What makes a small three-helix binder fit an NmrA-like domain: worked questions

The target is an NmrA-like domain-containing protein, and the binder is a 66-residue minibinder.

Target sequence: MIAVTGATGNVGRALVGRLAAAGRPVRAVSRNPEGAALPPGVEVARPESAGLFDGASKLFLHVQAAEGRIGAVLDAARAAGVRHVVLLSSGIIQEGADETHPIHVTHARAEQLVRDSGLEWTFLRPNAFSVNALQWAGQIRAGDTVRGPFADAVSAPIHEDDIAAVAERALLDDGHIGAAHRLTGPEAVTHAGQIAAIGRALGRDLTYVEVQGEEAEAAFLPHVPKEAVRALLKSFAAMVGTEPEITSTVEEITGRPARTFAAWAEDHRADFAA

Starting binder sequence: SVEEKKELVKQTVRELRKSGLANPVTNNPLDGDNPEADFRYLVAAVAGIFREQGLLTEEEVKEILK

The two are predicted to dock like this:
Amino acid sequence: MIAVTGATGNVGRALVGRLAAAGRPVRAVSRNPEGAALPPGVEVARPESAGLFDGASKLFLHVQAAEGRIGAVLDAARAAGVRHVVLLSSGIIQEGADETHPIHVTHARAEQLVRDSGLEWTFLRPNAFSVNALQWAGQIRAGDTVRGPFADAVSAPIHEDDIAAVAERALLDDGHIGAAHRLTGPEAVTHAGQIAAIGRALGRDLTYVEVQGEEAEAAFLPHVPKEAVRALLKSFAAMVGTEPEITSTVEEITGRPARTFAAWAEDHRADFAA
Amino acid sequence: SVEEKKELVKQTVRELRKSGLANPVTNNPLDGDNPEADFRYLVAAVAGIFREQGLLTEEEVKEILK
Repeated sequence: MIAVTGATGNVGRALVGRLAAAGRPVRAVSRNPEGAALPPGVEVARPESAGLFDGASKLFLHVQAAEGRIGAVLDAARAAGVRHVVLLSSGIIQEGADETHPIHVTHARAEQLVRDSGLEWTFLRPNAFSVNALQWAGQIRAGDTVRGPFADAVSAPIHEDDIAAVAERALLDDGHIGAAHRLTGPEAVTHAGQIAAIGRALGRDLTYVEVQGEEAEAAFLPHVPKEAVRALLKSFAAMVGTEPEITSTVEEITGRPARTFAAWAEDHRADFAA
Repeated sequence: SVEEKKELVKQTVRELRKSGLANPVTNNPLDGDNPEADFRYLVAAVAGIFREQGLLTEEEVKEILK
């Protein structure tokens, strides 16, 4: 049996669906199992359940789902007979990264706890998630114009189901023990390009309007002190003109090309509908 | 003070969530399954941005995230 933490989150829910469709026994670990559209016949448990990992041979571990308790979760899993953990980590872990950045510290610590756990392990290091586009859902429901910073900021957005597909392969196939997989979407997309793709999925002409200068400060998070707003905008500015890393790892592992942002937008039409 | 700066970070996180801008700040999806852990993750992300931009020192970030 495979235990999945964060089973009602974006990646975890997709992974539970894939493992269930593959006929694998799954225990979905969730703090909110009632709010999930989990497949019928999937065993559901809360994180505090007695014997949480009983009968499990493998674990999918989401850093935030086990936040503050990763060591205890790994100890309980090992004591129950779990042999292999697949950790959802982050692409922030890379050569040349600012190792003092708090998000880097969080994921580096989780990876180290897993390495020291006595379990076999695989790390998934995705970056630039397509689900981040849900930030625009409120504006898209309200009208055809999305206002935001830096229309030309570029990323390679990865579909959450592609992360789940790689996790599925890492859990079910040989050859992933001791691997750290860097995961990206298949192509560079600007903020403006993402909005256009969502528009096409909805049959609407959506426009991204870049907000600039002092007007941006006044309109962007108007209830936040201006010094904090300036800091956020300066951080976002660093993404302009930077070419994103694009890997072929999703395709290499799953045998299928990574899904485009346009495909993600089609899958998520309902999240943007009025 | 560090306590005032901690509250500034938390207030910024609350407003990011209300405005739908929380996910891009982290450059990772929030779990959604554990709202308190998602909030602390956002606090860490905003604190990191504030340190990079000179609003917080490294020591202040460590104190805020305790």

All the structures and binding effects described here are computed predictions; nothing was measured in a laboratory.

In the starting model, the binder's helix 1 lies along the target's L221, H223, V224 and P225. The long loop after it, roughly positions 20 to 34, runs past F220, N132, F129, N127 and H62 to S30 and T8. Helix 2 sits over the middle of the site: Y41 and A45 meet the target's I103, F50 meets A228, A231 and L232, and R51 pairs with the acid D98. Helix 3 adds light contacts at T100 and P102. This design is the first incumbent, and each mutant is compared with the incumbent of its moment.

Q: Would the mutant with G to S at position 20, in the loop after helix 1, and V to W at position 61, in helix 3, hurt the binder's grip on the target?

A: Yes, it is predicted to weaken binding, and the incumbent stays. S20 gains only a slight touch on the target's W136 beside the one on Q135. W61 rests on P102 more firmly than V61 did, but nearby E58 loses T100. A likely reason is that the bulky W disturbs its surroundings for little return, though the two mutations are not separated.

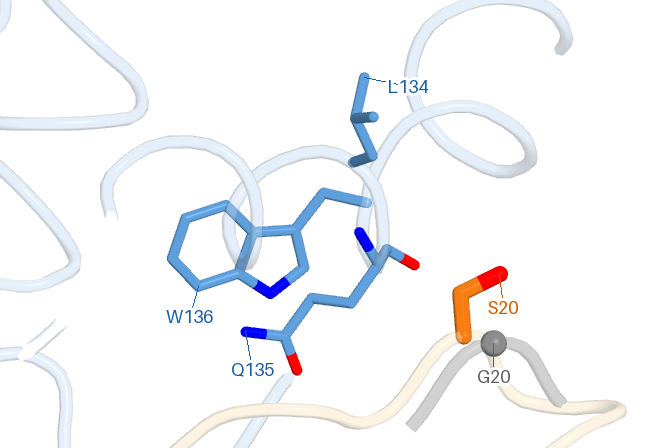
G to S at position 20, with the old side chain in gray, the new one in orange and the target's L134, Q135 and W136 in blue. Throughout, dashed lines are the polar contacts of just the one model drawn; a bond that most other predictions lack is treated as absent in the text.

Q: Could G to P at position 48, R to Y at position 51 and E to R at position 52, all in helix 2, give the binder a tighter hold on the target?

A: No, a much looser hold is predicted, and the mutant is dropped. R51 had a salt bridge and a hydrogen bond to the target's D98 and T100, and Y51 keeps no lasting contact. R52 forms its own salt bridge with D98, and P48 gains contact with H101 and P102, yet neither makes up the loss. P is also a poor fit inside a helix, which may add to the damage.

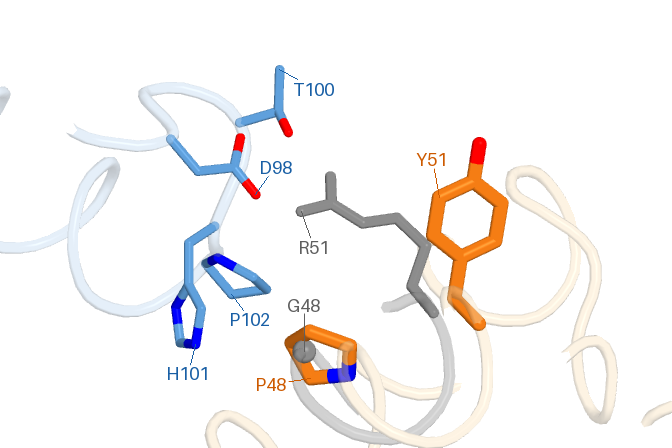
R to Y at position 51 and G to P at position 48, with the target's D98, T100, H101 and P102.

Q: Should N to H at position 23 and N to D at position 27, both in the loop, together with R to K at position 40 in helix 2, be avoided?

A: Not necessarily; the predicted effect is neutral, and the incumbent is kept. H23 still touches the target's N132 and adds a backbone hydrogen bond to Q135. D27 trades a hydrogen bond with N127 for one with S90. K40 loses the salt bridge R40 had with E67, while the binder's N34 picks up a hydrogen bond to that same E67. Gains and losses plausibly cancel.

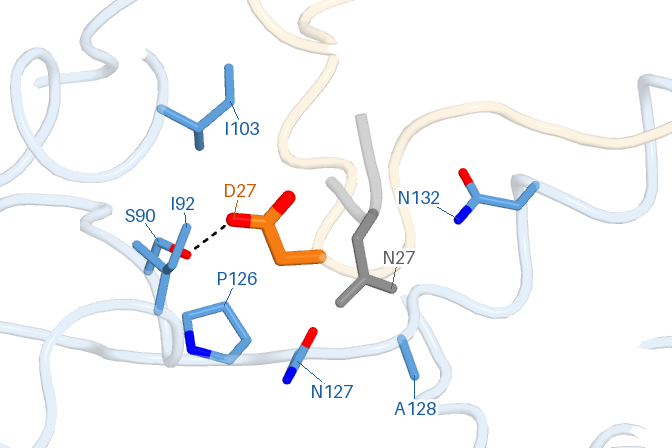
N to D at position 27, with the target's S90, I92, I103, P126, N127, A128 and N132.

Q: What's the binding verdict on L to Y at position 8 in helix 1, Y to Q at position 41 in helix 2 and L to R at position 55 in the loop before helix 3?

A: Strongly unfavorable: much weaker binding is predicted, and the incumbent stands. Y8 still covers the target's P225. Q41 gains a hydrogen bond to Q64 and keeps I103, but loses both the contact and the hydrogen bond Y41 made with H107. R55 keeps E227 and gives up A231. Losing the aromatic ring at 41 and a greasy side chain at 55 may both matter; the mutant cannot say which matters more.

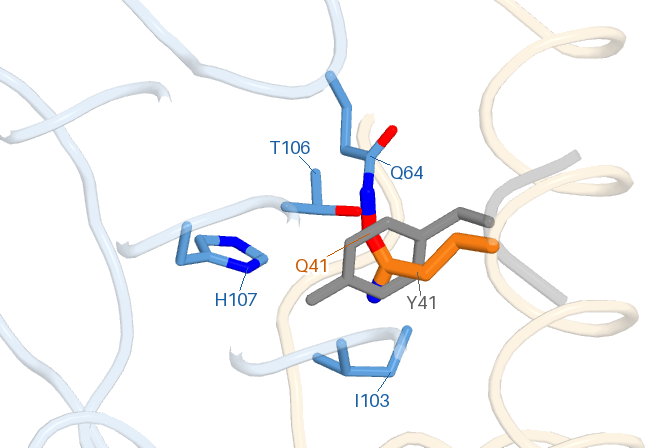
Y to Q at position 41, with the target's Q64, I103, T106 and H107.

Q: Would L to M at position 30, in the loop, and Y to A at position 41, in helix 2, hurt the binder's grip on the target?

A: Yes, weaker binding is predicted, and the mutant is set aside. A41 is too short to do more than graze the target's Q64 and I103, and H107 is lost again. M30 gains a backbone hydrogen bond to N10. Elsewhere R51 loses part of its hold on T100, and L55 loses A231. The missing bulk of Y41 is the likeliest cause, though M30 came along with it.

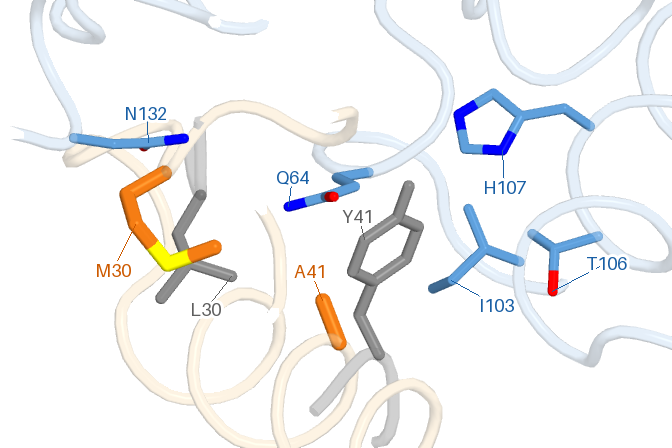
Y to A at position 41 and L to M at position 30, with the target's Q64, I103, T106, H107 and N132.

Q: Could L to K at position 21, in the loop just after helix 1, give the binder a tighter hold on the target?

A: Yes, a tighter hold is predicted, and this mutant becomes the incumbent. L21 only lay against the target's F220. K21 keeps that contact and its side chain adds a hydrogen bond to the F220 backbone. As the only mutation made, it earns the credit: a long side chain with a polar end probably suits this spot because it can do both jobs.

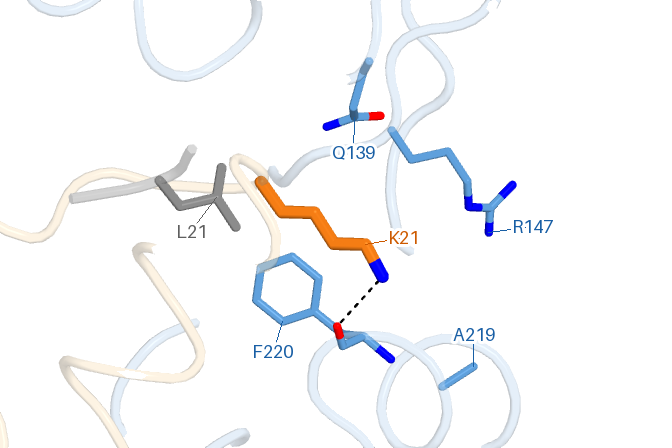
L to K at position 21, the old binder laid onto the new pose, with the target's Q139, R147, A219 and F220.

Q: Should A to L at position 45 and F to M at position 50, both in helix 2, be avoided?

A: Yes, predicted binding drops, and the incumbent with K21 remains. L45 touches the target's I103 just as A45 did, so its extra size buys no new partner. M50 keeps A228 but loses A231 and L232, and L55 loses A231 too. The flat, wide ring of F probably covers this greasy patch better than M does, though L45 may share the blame.

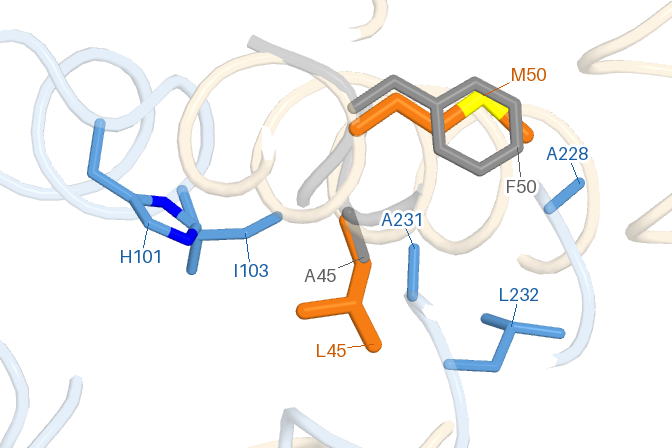
F to M at position 50 and A to L at position 45, with the target's H101, I103, A228, A231 and L232.

Q: What's the binding verdict on K to W at position 21, in the loop, and Q to A at position 53, near the end of helix 2?

A: Indifferent: no real change is predicted, and the incumbent is kept. W21 gives up the hydrogen bond to the F220 backbone but spreads over the target's G148, P149, F220, L221 and L232. A53 swaps A231 and K234 for E227. Broad greasy contact at 21 seems to offset the lost polar link, without improving on it.

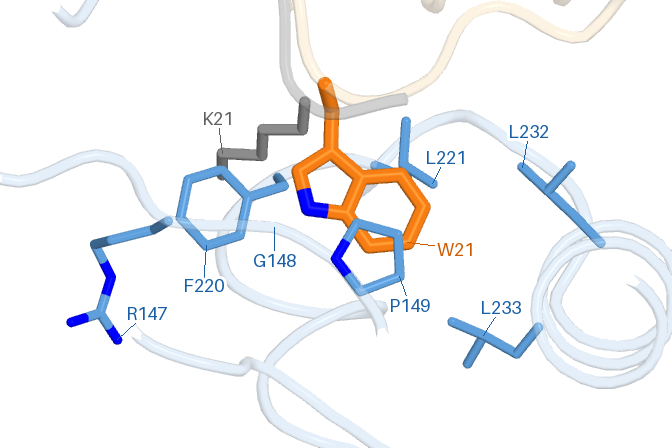
K to W at position 21, with the target's R147, G148, P149, F220, L221, L232 and L233.

Q: Would K to R at position 21 and T to L at position 26, both in the loop, with A to P at position 37 in helix 2, hurt the binder's grip on the target?

A: Yes, weaker binding is predicted, and K21 stays in the incumbent. R21 looks well connected, with a salt bridge to the target's E217 and a hydrogen bond to the R147 backbone. L26 settles on N132. P37, however, loses Q64, and D33 loses its hydrogen bond to T8. A P within helix 2 is a plausible culprit, but the three mutations are not separated.

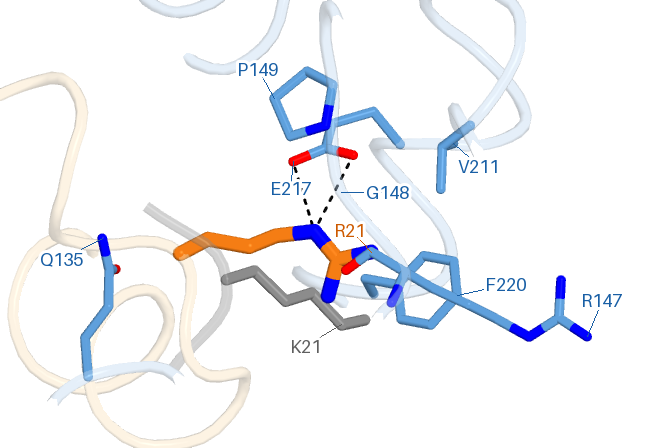
K to R at position 21, with the target's Q135, R147, G148, P149, V211, E217 and F220.

Q: Could N to F at position 28 and D to N at position 31, both in the loop, give the binder a tighter hold on the target?

A: No, a looser hold is predicted, and the incumbent is unchanged. F28 leaves the target's F129 and reaches H62, Q64, L88, S89 and H107, a larger set of contacts. N31 still touches H62 but loses the hydrogen bond D31 made there. More contact does not mean a better prediction here; the lost polar link may count, but the contacts do not settle it.

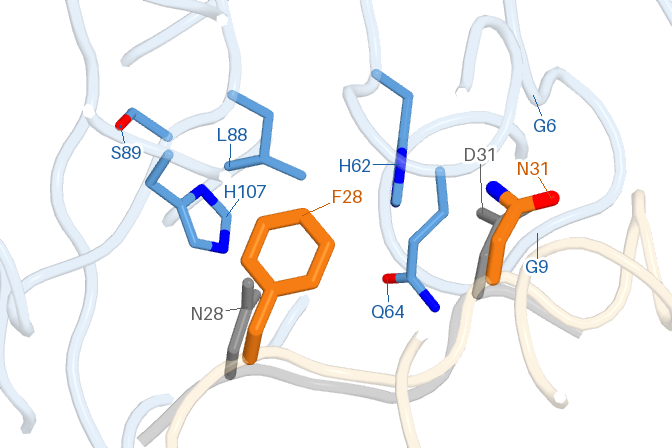
N to F at position 28 and D to N at position 31, with the target's G6, G9, H62, Q64, L88, S89 and H107.

Q: Should L to N at position 8 in helix 1, D to N at position 33 in the loop and R to E at position 51 in helix 2 be avoided?

A: Yes, predicted binding drops sharply, and the incumbent holds. The model gives no trustworthy placement for this mutant, so there are no new contacts to compare. In the incumbent, L8 covers the target's P225, D33 bonds to T8 and S30, and R51 pairs with D98. E51 would set a negative charge where a positive one met that acid, a likely part of the failure.

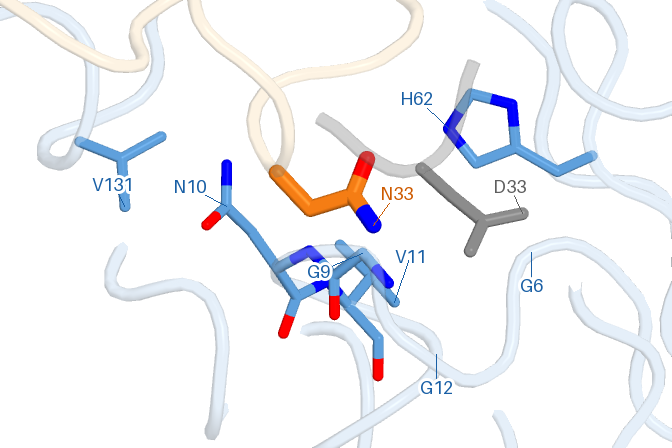
D to N at position 33, the variant laid onto the earlier design's pose, with the target's G6, G9, N10, V11, G12, H62 and V131.

Q: What's the binding verdict on N to Q at position 23, N to V at position 28 and P to E at position 29, all in the loop?

A: Favorable: stronger binding is predicted, and all three mutations enter the incumbent. The E29 side chain hydrogen-bonds to the target's H62 and to the backbone of N10 and V11, where P29 had only a backbone bond to Q64 and contact with F129. Q23 keeps its backbone bond to Q135 and adds side-chain contact. V28 leaves F129 but gains a backbone bond to N132. D33 loses S30. E29's new polar links are the likeliest gain, though the credit is shared.

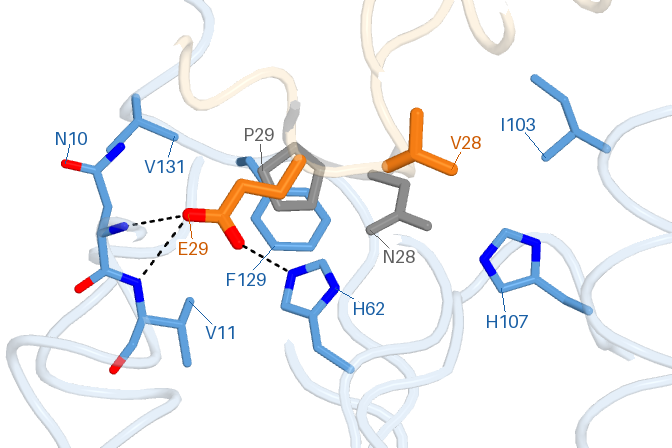
P to E at position 29 and N to V at position 28, with the target's N10, V11, H62, I103, H107, F129 and V131.

Q: Would D to E at position 33, in the loop, and E to Q at position 52, in helix 2, hurt the binder's grip on the target?

A: No, it is predicted to improve it, and both mutations join the incumbent. D33 held the target's T8 alone by hydrogen bond; the longer E33 reaches T8, S30 and the R31 backbone. Q52 now hydrogen-bonds to D98, where a second acid would be unwelcome. Extra reach at 33 and one less negative charge at 52 both plausibly help, and their shares are unknown.

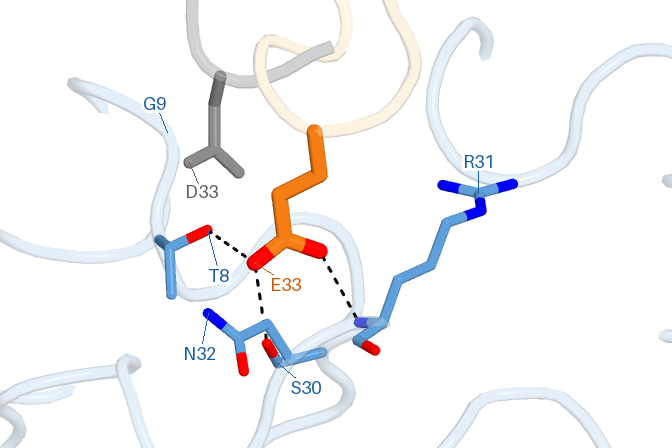
D to E at position 33, with the target's T8, G9, S30, R31 and N32.

Q: Could R to Y at position 51, in helix 2, and E to S at position 58, in helix 3, give the binder a tighter hold on the target?

A: No, a looser hold is predicted, and the incumbent is retained. Y51 merely grazes the target's D98 and T100, where R51 had a salt bridge and a hydrogen bond. S58 is too short to keep E58's contact with T100. The loss of R51's positive charge beside D98 is the likelier cause, with S58 a possible contributor.

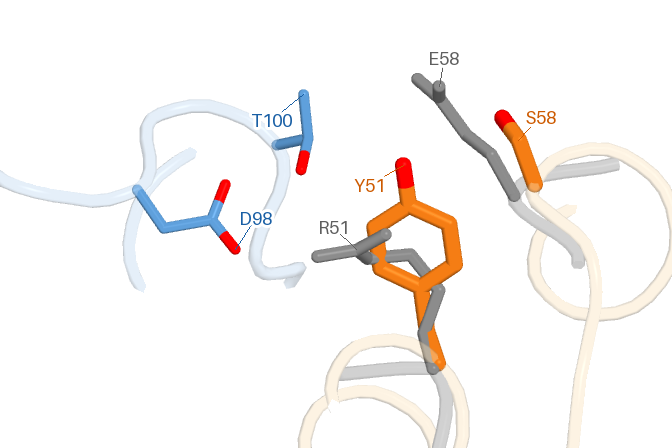
R to Y at position 51 and E to S at position 58, with the target's D98 and T100.

Q: Should Q to V at position 23 and P to I at position 24, neighbors in the loop, be avoided?

A: Yes, predicted binding drops, and Q23 and P24 stay. V23 keeps the backbone hydrogen bond to the target's Q135 and even adds N132, while I24 loses a faint touch on F236. Those local changes do not explain the result. Contacts also vanish farther away, including Q11's hydrogen bond to the H223 backbone and E58's contact with T100, but why is unclear.

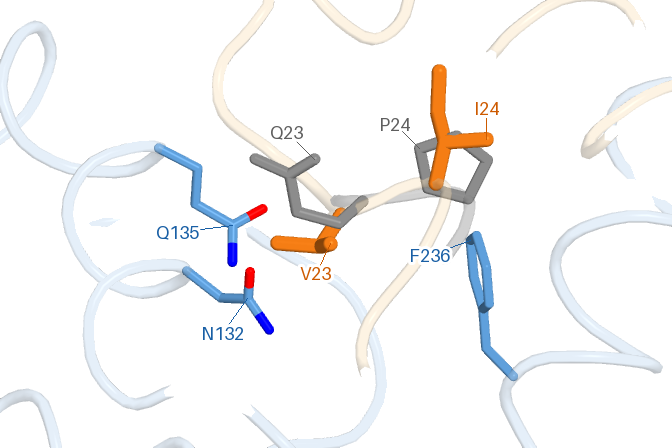
Q to V at position 23 and P to I at position 24, with the target's N132, Q135 and F236.

Q: What's the binding verdict on A to Q at position 22 and E to V at position 33, both in the loop, with F to M at position 50 in helix 2?

A: Strongly unfavorable: much weaker binding is predicted, and the incumbent stays. Again the modelled placement is too uncertain to read contacts from. What is at stake is clear: A22 sits against the target's P149 and F236, E33 bonds to T8, S30 and the R31 backbone, and F50 covers A228, A231 and L232. V33 cannot form side-chain hydrogen bonds, a probable share of the loss.

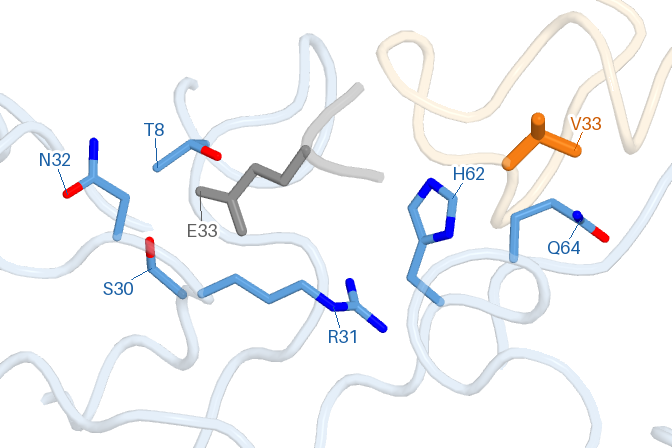
E to V at position 33, the variant laid onto the earlier design's pose, with the target's T8, S30, R31, N32, H62 and Q64.

Q: Would E to I at position 29, in the loop, and A to E at position 45, in helix 2, hurt the binder's grip on the target?

A: Yes, weaker binding is predicted, and E29 and A45 are kept. I29 still lies against the target's V11 and F129 and adds V131, but every side-chain hydrogen bond to N10, V11 and H62 is gone. E45 remains against the greasy I103, a poor match for a charge. Both changes plausibly cost something.

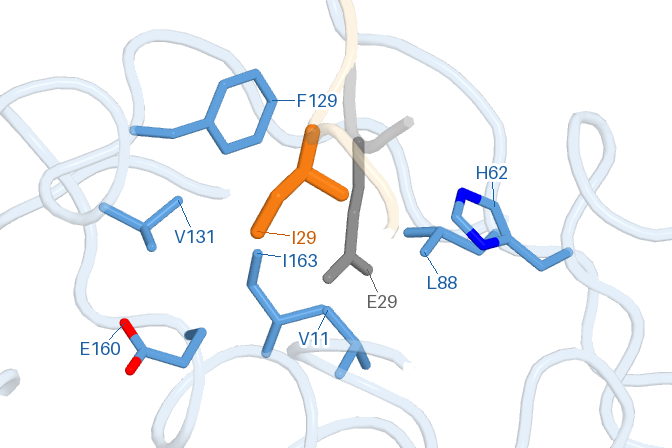
E to I at position 29, with the target's V11, H62, L88, F129, V131, E160 and I163.

Q: Could S to A at position 19 at the end of helix 1, N to H at position 27 in the loop and L to I at position 55 before helix 3 give the binder a tighter hold on the target?

A: No, a much looser hold is predicted, and the incumbent stands. H27 keeps its backbone bond to the target's S90 and its contact with I92, but loses N127. I55 only skims E227, A228 and A231, which L55 held firmly. A19 gains a backbone bond to Q139. The altered side-chain shapes at 27 and 55 may both hurt, but the contacts alone hardly account for so large a drop.

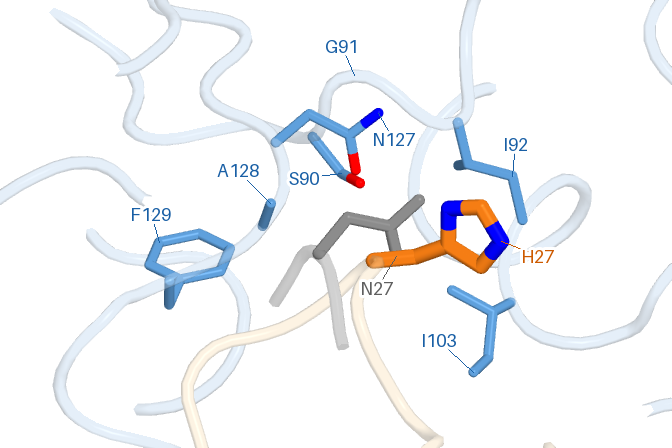
N to H at position 27, with the target's S90, G91, I92, I103, N127, A128 and F129.

The overall best is therefore the incumbent carrying K21, Q23, V28, E29, E33 and Q52, with binding predicted to be far stronger than the starting design's.

Final binder sequence: SVEEKKELVKQTVRELRKSGKAQPVTNVELDGENPEADFRYLVAAVAGIFRQQGLLTEEEVKEILK

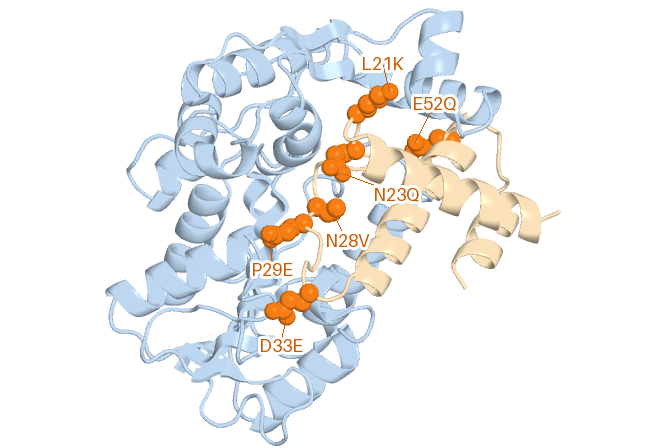
The whole final complex, with the target in pale blue, the binder in pale orange and the side chains that differ from the start as orange spheres.

What does this target want from a binder? The predictions favor a greasy, aromatic center in helix 2 with polar anchors around it. Y41 should stay large and aromatic against I103 and H107, and F50 should stay broad over A228, A231 and L232. A45 is best left small; neither L nor E helped there, though each was tried with another mutation. L55 looks worth keeping, as does L8, but their tests were always bundled.

Near D98 the predictions favor a positive charge at 51, and a neutral polar Q at 52 over an acid. Along the loop, they favor side chains that can hydrogen-bond: K21 toward the F220 backbone, E29 toward N10, V11 and H62, and E33 toward T8, S30 and R31. Only K21 was tested alone; W matched it in company with another mutation, while R fared worse in a bundle. N27 tolerates D better than H, again in mixed company.

What the predictions advise against is P within helix 2, an acid at 51, and greasy replacements for E29 or E33. They also warn against counting contacts: F28 and R21 both gained partners in mutants predicted to bind less well.